The target, a NIPSNAP domain-containing protein from Betaproteobacteria: MIVEERRYSFQPGKLQVFLQRYAEQGMAVQRQYLPHLLGYYVSEVGPLNQITALWGYPSFSAREQWRAALFADPRWTAFLHEVRPLMTQQECRILKAAPFFEQTLANLLKTDLLPGEDNETSIPQP

The starting nanobody: EVQLVESGGGLVQAGGSLRLSCAASGSDIRPGIQRWYRQAPGKQRELVASIIAGTYTEYVDSVKGRFTISRDNAENTLYLQMNSLKPEDTAVYYCWDNSYSTTGRAYWGQGTQVTVSS

Predicted structure:
């Protein structure tokens, strides 16, 4: 198992525009290919106008395959064309869980950590 | 819009096998994520298996090596082959598919009952 940390920096005043576009358009498409969103954070102190997103993958090979499928989707590339002009920098790192966190990460990958209000992973019962 | 229809549930003795099907109507399957969930009486729904980008499979530990998720893109059909069934596998099984969503909503089937007698 690996965790990808992605960090995006934005022009002043453009972070909220990105978050709105992502919530409305980008997140649904991205999550159709990448099932393990582990966290999505905005810098509160320190470097401002920055997000940190954490994605889980079972392997580096799975990451390559799933991202290739995502980038073949025209909705994703159209979203990227809208939001990349808002960014000033993109960074990523590939991480492994520390030994004492390995089982916790494995359990997190079995849970949907971001059920939306219109997320249909929970069927209403009659 | 898209409807998902499960079939293949029923009553089976422990150690037996069943194959669940989930047929999608309305549109061709696109790359995305398809899943099987199950819900036993009085319990929360749990993930059983996922297929990602049509090729990568993931399973909950309790079914690993016994269940196989697959799909047939030509028939727009998702399968769950369940072997070495145990009484603990008794539940309503639901298919789930997000490959047709433009709004972040997934589609659910109505469910099919699987009952494993001891």
């Amino acid at each position: 198992m690996i965790v990808e940390e992605r960090r995006y920096s934005f022009q002043p005043g453009k972070l909220q525009v990105f978050l709105q576009r992502y919530a409305e358009q980008g997140m649904a498409v991205q999550r159709q290919y990448l099932p393990h969103l582990l966290g999505y954070y905005v810098s509160e102190v320190g470097p401002l106008n920055q997000i940190t997103a954490l994605w889980g993958y079972p392997s580096f090979s799975a990451r390559e395959q799933w991202r290739a499928a995502l980038f073949a989707d025209p909705r994703w590339t159209a979203f990227l064309h809208e939001v990349r002009p808002l960014m000033t920098q993109q960074e990523c790192r590939i991480l492994k869980a520390a030994p004492f966190f390995e089982q916790t990460l494995a359990n997190l990958l079995k849970t949907d950590l971001l059920p939306g209000e219109d997320n249909e992973t929970s069927i209403p019962q009659p | 819009e898209v409807q998902l229809v499960e079939s293949g549930g029923g009553l089976v003795q422990a150690g037996g096998s069943l194959r669940l099907s989930c047929a999608a109507s309305g549109s061709d399957i696109r790359p995305g994520i398809q899943r099987w969930y199950r819900q036993a009486p009085g319990k929360q729904r749990e993930l059983v298996a996922s297929i990602i980008a049509g090729t990568y499979t993931e399973y909950v530990d309790s079914v690993k090596g016994r269940f196989t998720i697959s799909r047939d893109n030509a028939e727009n059909t998702l399968y769950l082959q369940m072997n070495s069934l145990k009484p603990e596998d008794t539940a309503v099984y639901y298919c789930w598919d997000n490959s047709y969503s433009t709004t972040g909503r997934a589609y659910w089937g109505q469910g099919t009952q699987v009952t494993v007698s001891s």

The site centred on target Q32, P35, H36 and W66, where helices meet a loop, and extended to the target's acidic C-terminal tail. Binder CDR1 and CDR2 covered the central patch, while CDR3 reached both target Q32 and the tail. Numbering is sequential along each chain, not by an antibody scheme. Every structure and outcome here was computed, and none was measured in a lab.

## Mutant 1

A106→N, in CDR3, came out ahead in the prediction. Alanine had only grazed target E120, whereas asparagine hydrogen-bonded to target D118, suggesting that a polar donor suited the acidic tail. The binder shifted, giving up framework packing on target I123 and a backbone bond to target R75. The swap was kept.

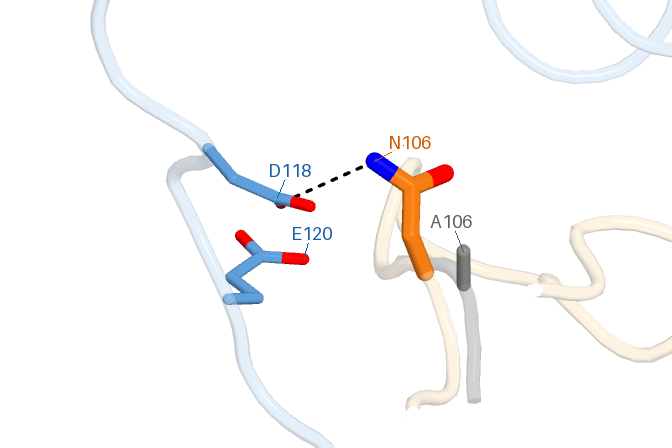
A106→N near target D118 and E120, with the old side chain gray, the new one orange and target residues blue. Each close-up shows one of several predicted models, with close polar atoms joined by dashes; only those that persist from model to model count as bonds in the text.

## Mutant 2

With R35→Y in CDR1 and S101→K in CDR3, computed binding went down sharply. Binder R35 had brushed target P35, and the S101 backbone had bonded to target Q32. No reliable pose emerged, and neither swap could be blamed alone.

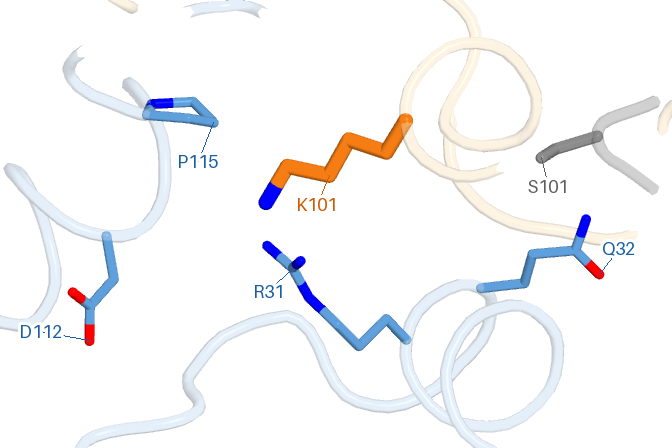
S101→K overlaid on the earlier pose, near target R31, Q32, D112 and P115.

## Mutant 3

I33→D, in CDR1, was predicted to be strongly deleterious. Isoleucine had rested against target Q32 and P35, and the mutant could not be placed with confidence. A short, charged side chain probably lost that nonpolar packing and was costly to bury.

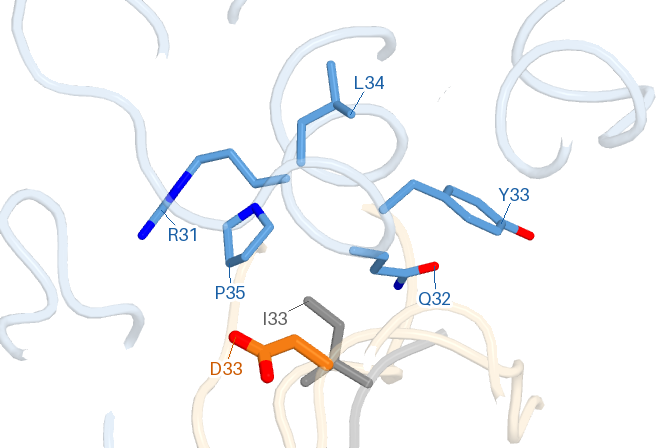
I33→D beside target Q32, Y33 and P35.

## Mutant 4

E58→H, in CDR2, ranked far lower. Glutamate had hydrogen-bonded to target H36 and lain against target W66. Histidine left the pose uncertain, perhaps because its ring could not match the carboxylate's reach and bonding geometry.

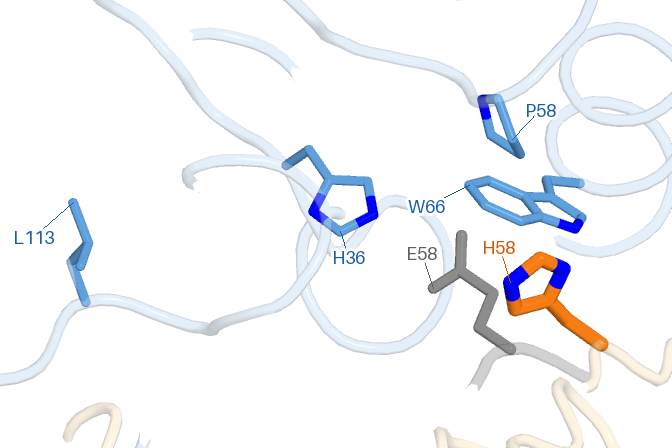
E58→H with target H36, P58 and W66.

## Mutant 5

Y56→S in CDR2, with S101→V and R105→K in CDR3, was predicted to improve binding. Tyrosine had spread across target P58, A62 and W66; serine stayed against W66 and added a hydrogen bond to it. Position 101 traded a backbone bond to target Q32 for packing on target R75. Lysine lay along target D118 and N119, where arginine had by then held no lasting contact.

Elsewhere, binder R30 gained a salt bridge to target D73, and the binder Y100 backbone picked up target Q32. The credit could not be divided, and all three swaps joined N106 in the best design so far.

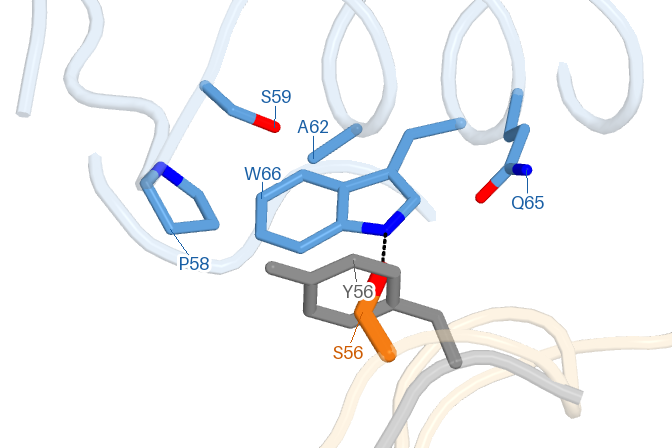
Y56→S among target P58, A62, Q65 and W66.

## Mutant 6

N106→R, in CDR3, came out behind in the prediction. Arginine kept the backbone pairing with target E117 and N119 and formed a salt bridge to target D112. However, it lost asparagine's hydrogen bonds to target G116 and D118 and approached the like-charged target R31. The pose moved, breaking binder R30's salt bridge. These costs apparently outweighed the new charge pair.

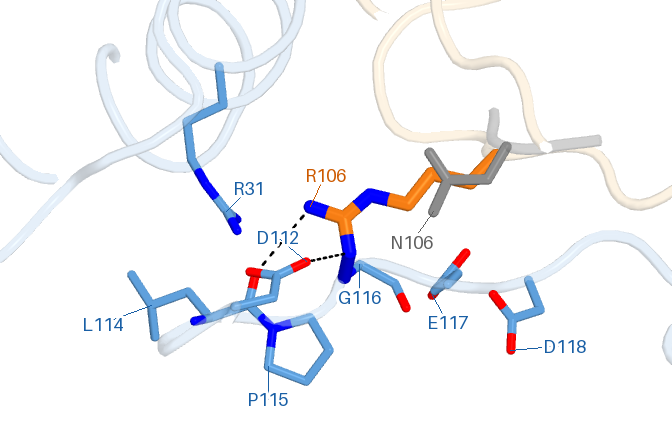
N106→R with target R31, D112, G116 and D118.

## Mutant 7

Together, R30→H and G32→R in CDR1 were predicted to impair binding severely. Binder R30 had hydrogen-bonded to target Y33 and the A72 backbone and paired with target D73, while G32 had skimmed target Q32. No dependable complex formed. Lost reach at 30 or crowding at 32 could have been responsible.

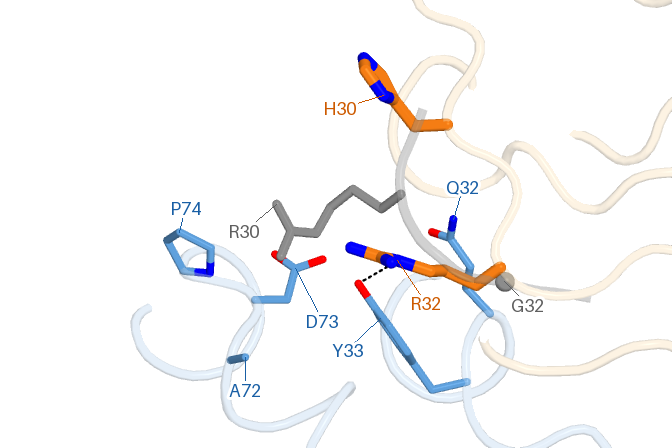
R30→H and G32→R near target Q32, Y33, A72 and D73.

## Mutant 8

S56→R and Y59→P in CDR2, plus Y100→V in CDR3, ranked far below the best design so far. Binder S56 had bonded to target W66, Y59 had grazed target K110, and the Y100 backbone had held target Q32. The mutant's placement was unresolved. Arginine may have fitted poorly beside the tryptophan, or proline may have distorted the strand.

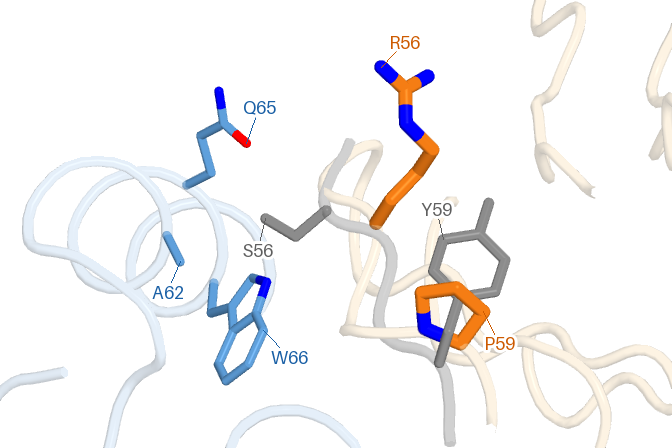
S56→R and Y59→P with target A62, Q65 and W66.

## Mutant 9

Computed binding fell steeply with I52→Q in CDR2. Isoleucine had nestled against the rings of target P35 and W66, and glutamine gave no trustworthy pose. A polar amide was probably a poor match for this hydrophobic patch.

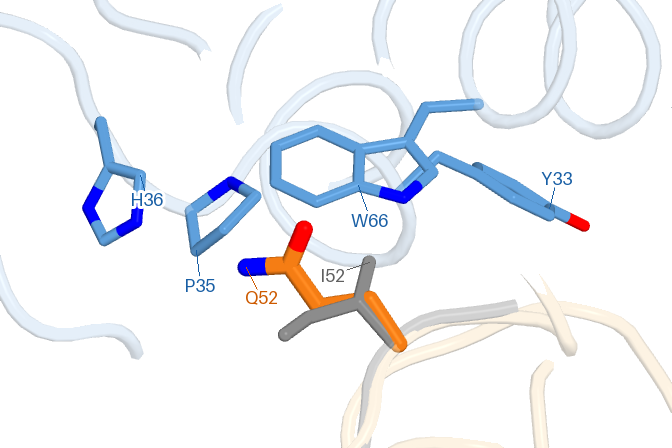
I52→Q overlaid on the earlier pose, beside target P35 and W66.

## Mutant 10

Y59→F in CDR2, with Y100→L and N106→L in CDR3, came out far behind in the prediction. Position 59 lost only a faint touch on target K110, and L100 preserved the backbone bond to target Q32. L106 merely brushed target E117, with asparagine's hydrogen bonds gone, and binder K105 also left the tail. Losing that network seemed the likeliest cause, though N106→L was not tried alone.

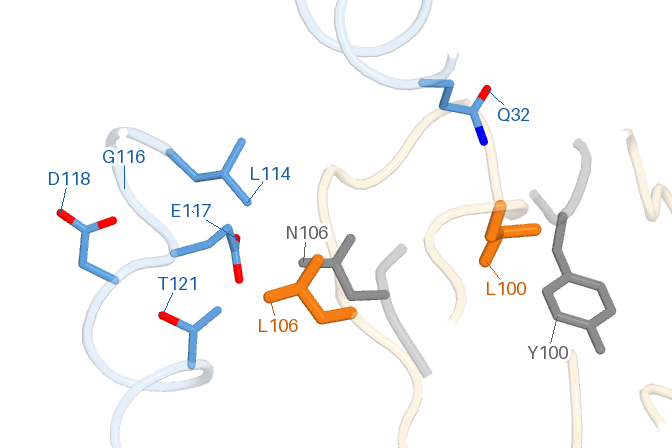
N106→L and Y100→L with target Q32, G116, E117 and D118.

## Mutant 11

G32→L, T55→D and N98→S, one in each CDR, were predicted to be highly deleterious as a set. Binder G32 had sat near target Q32, T55 had hydrogen-bonded to target Q65, and N98 had packed and backbone-bonded against target Q32. No clear pose remained. Disturbing both neighbours of that glutamine may have mattered, as may the new charge at 55.

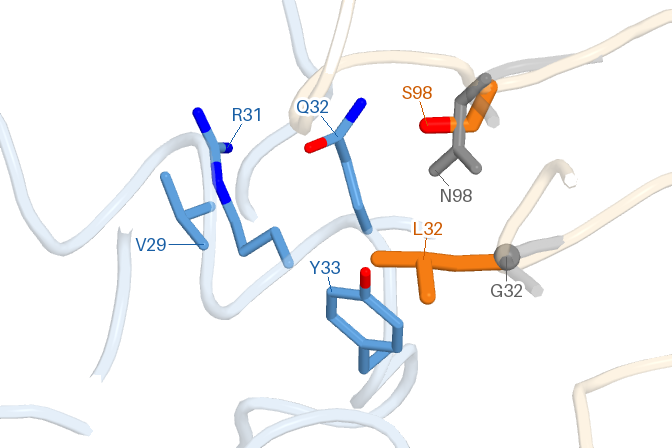
N98→S and G32→L overlaid on the earlier pose, near target R31, Q32 and Y33.

## Mutant 12

Combining E58→T in CDR2 with W96→A in CDR3 sent computed binding far down. Glutamate had bonded to and leaned on target H36, while tryptophan had scarcely reached target D118. The mutant found no convincing placement. Threonine was plausibly too short for the histidine, and alanine may have left a hollow beneath CDR3.

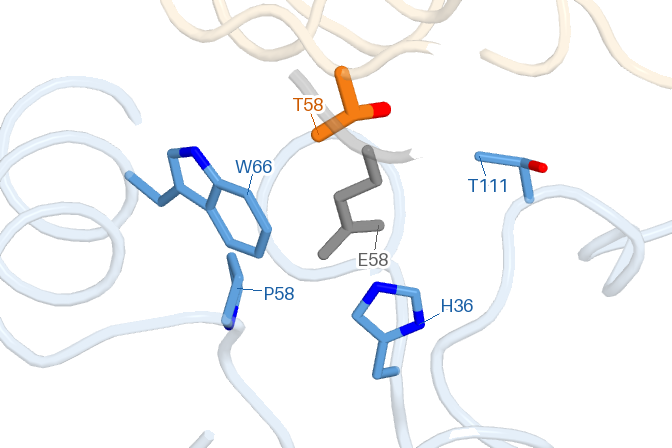
E58→T near target H36, P58 and W66.

## Mutant 13

The CDR1 pair P31→S and R35→D ranked much lower. Proline had lightly touched target Y33, and binder R35 had by this stage formed a salt bridge with target D112. The new pose was unreliable, but aspartate would be expected to turn that attraction into repulsion, and serine could have loosened the loop.

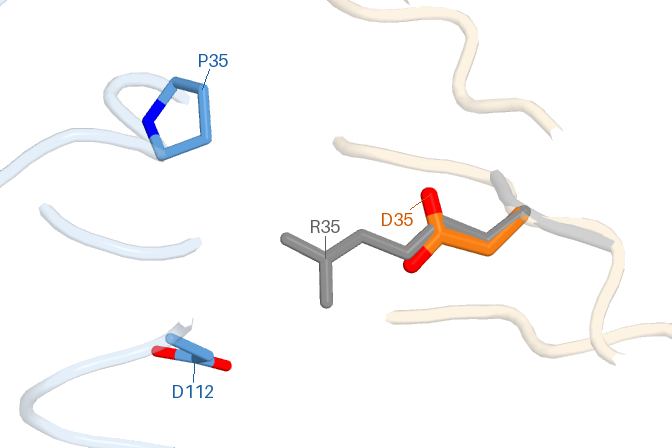
R35→D overlaid on the earlier pose, with target P35 and D112.

## Mutant 14

W96→F, at the base of CDR3, was predicted to impair binding greatly. Tryptophan had made only marginal contact with target D118, and phenylalanine made none that persisted. The binder shifted, losing framework packing on target P124 and the backbone bond from its N98 to target Q32. Direct contacts did not explain so large a drop; the bigger ring may have braced the loop.

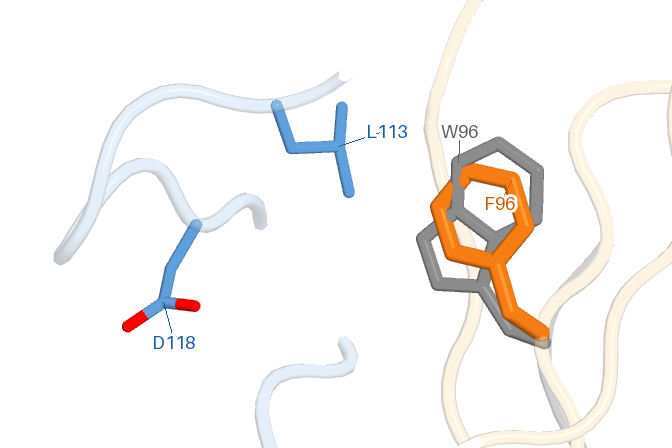
W96→F near target L113 and D118.

## Mutant 15

With G104→R and Y107→R in CDR3, the mutant fell far behind in the prediction. Glycine had skirted target Q32, and tyrosine had rested on target N119. No settled pose emerged. Despite the acidic tail nearby, the added charge apparently could not offset crowding or lost aromatic packing.

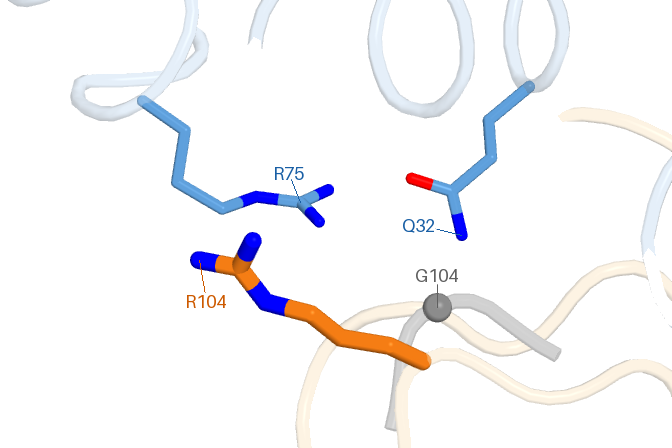
G104→R overlaid on the earlier pose, near target Q32 and R75.

## Mutant 16

S99→V and N106→H, both in CDR3, lowered computed binding drastically. Serine had hardly met target Q32, whereas asparagine had bonded along target G116 to N119. The mutant could not be positioned reliably. Replacing asparagine was the stronger suspect, consistent with mutants 6 and 10, but valine was not cleared.

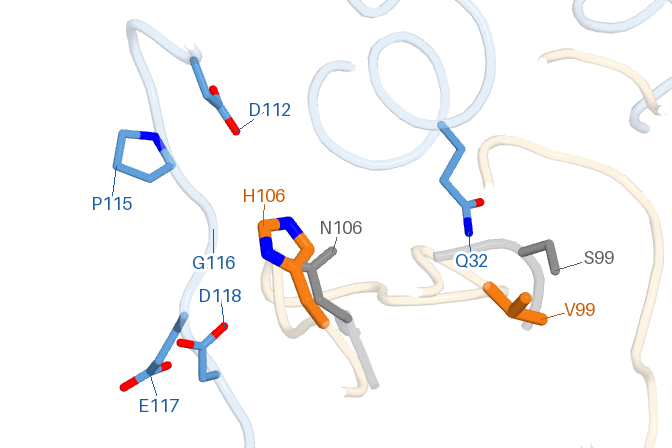
N106→H and S99→V with target Q32, G116, E117 and D118.

## Mutant 17

D28→T in CDR1 and A53→N in CDR2 were together predicted to be beneficial. Neither residue at 28 held a steady contact. Alanine at 53 had only grazed target W66 and A69; asparagine packed against both and against target Y33, whose backbone it also hydrogen-bonded. It probably filled spare room while satisfying a backbone polar group, though the swaps were not separated.

Binder I33 and W108 gained packing on target Y33 and D118 respectively, while binder R45, V101 and K105 lost some. Both swaps were kept.

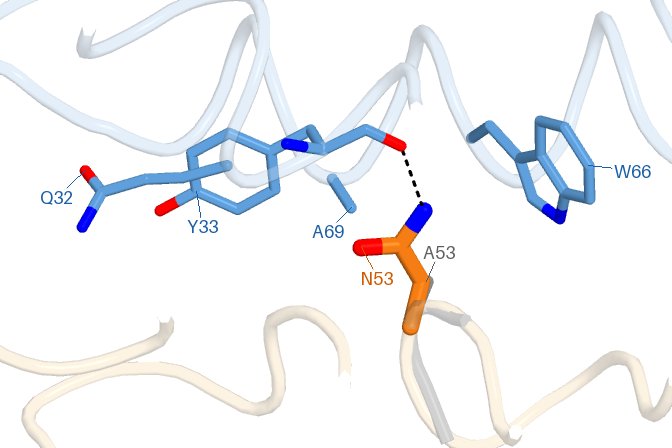
A53→N among target Y33, W66 and A69.

## Mutant 18

I52→P, in CDR2, ranked far lower. Isoleucine had again been seated against target P35 and W66, and proline yielded no credible pose. Taken with mutant 9, this suggested a need for both nonpolar character and reach, and proline may also have bent the backbone.

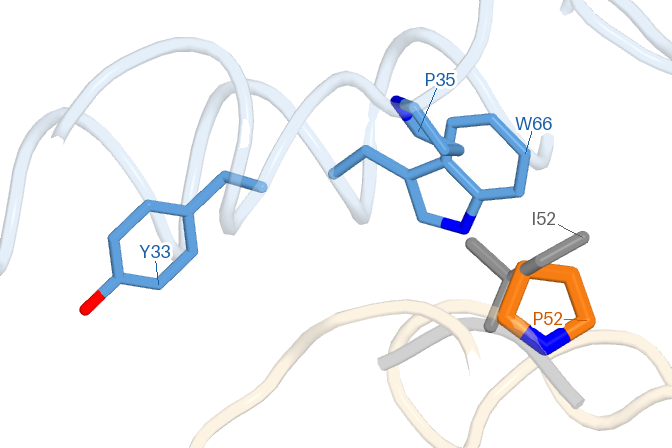
I52→P beside target Y33, P35 and W66.

## The resulting design

Mutant 17 was the overall best and ranked far above the start, with a confidently predicted interface. It carried D28→T, A53→N, Y56→S, S101→V, R105→K and A106→N.

Its sequence: EVQLVESGGGLVQAGGSLRLSCAASGSTIRPGIQRWYRQAPGKQRELVASIINGTSTEYVDSVKGRFTISRDNAENTLYLQMNSLKPEDTAVYYCWDNSYVTTGKNYWGQGTQVTVSS

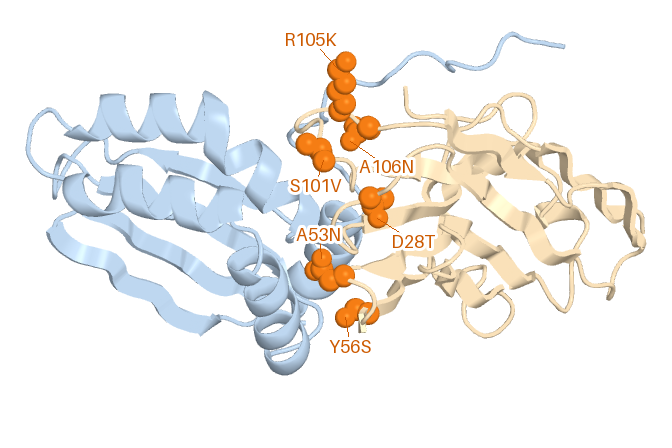
The whole final complex, with the target pale blue, the binder pale orange and side chains that differ from the start as orange spheres.

The predictions favored a nonpolar centre, with binder I33 and I52 covering target P35 and its neighbours Q32, Y33 and W66. Around it they favored hydrogen-bonding side chains in CDR2: N53 to the target Y33 backbone, T55 to target Q65, S56 to target W66 and E58 to target H36. In CDR3, the N98 and Y100 backbones held target Q32, while a compact amide at 106 suited the tail around target D118. Single swaps supported the choices at binder 33, 52, 58, 96 and 106; the rest relied on contacts and combined swaps.

The predictions disfavored charge, polarity or proline in the nonpolar centre, replacing binder E58 or N106, and adding arginines simply because the tail was acidic. They also favored keeping binder W96 and, less certainly, R30, R35 and the glycines at 32 and 104, since a residue with little direct contact was not necessarily free to change.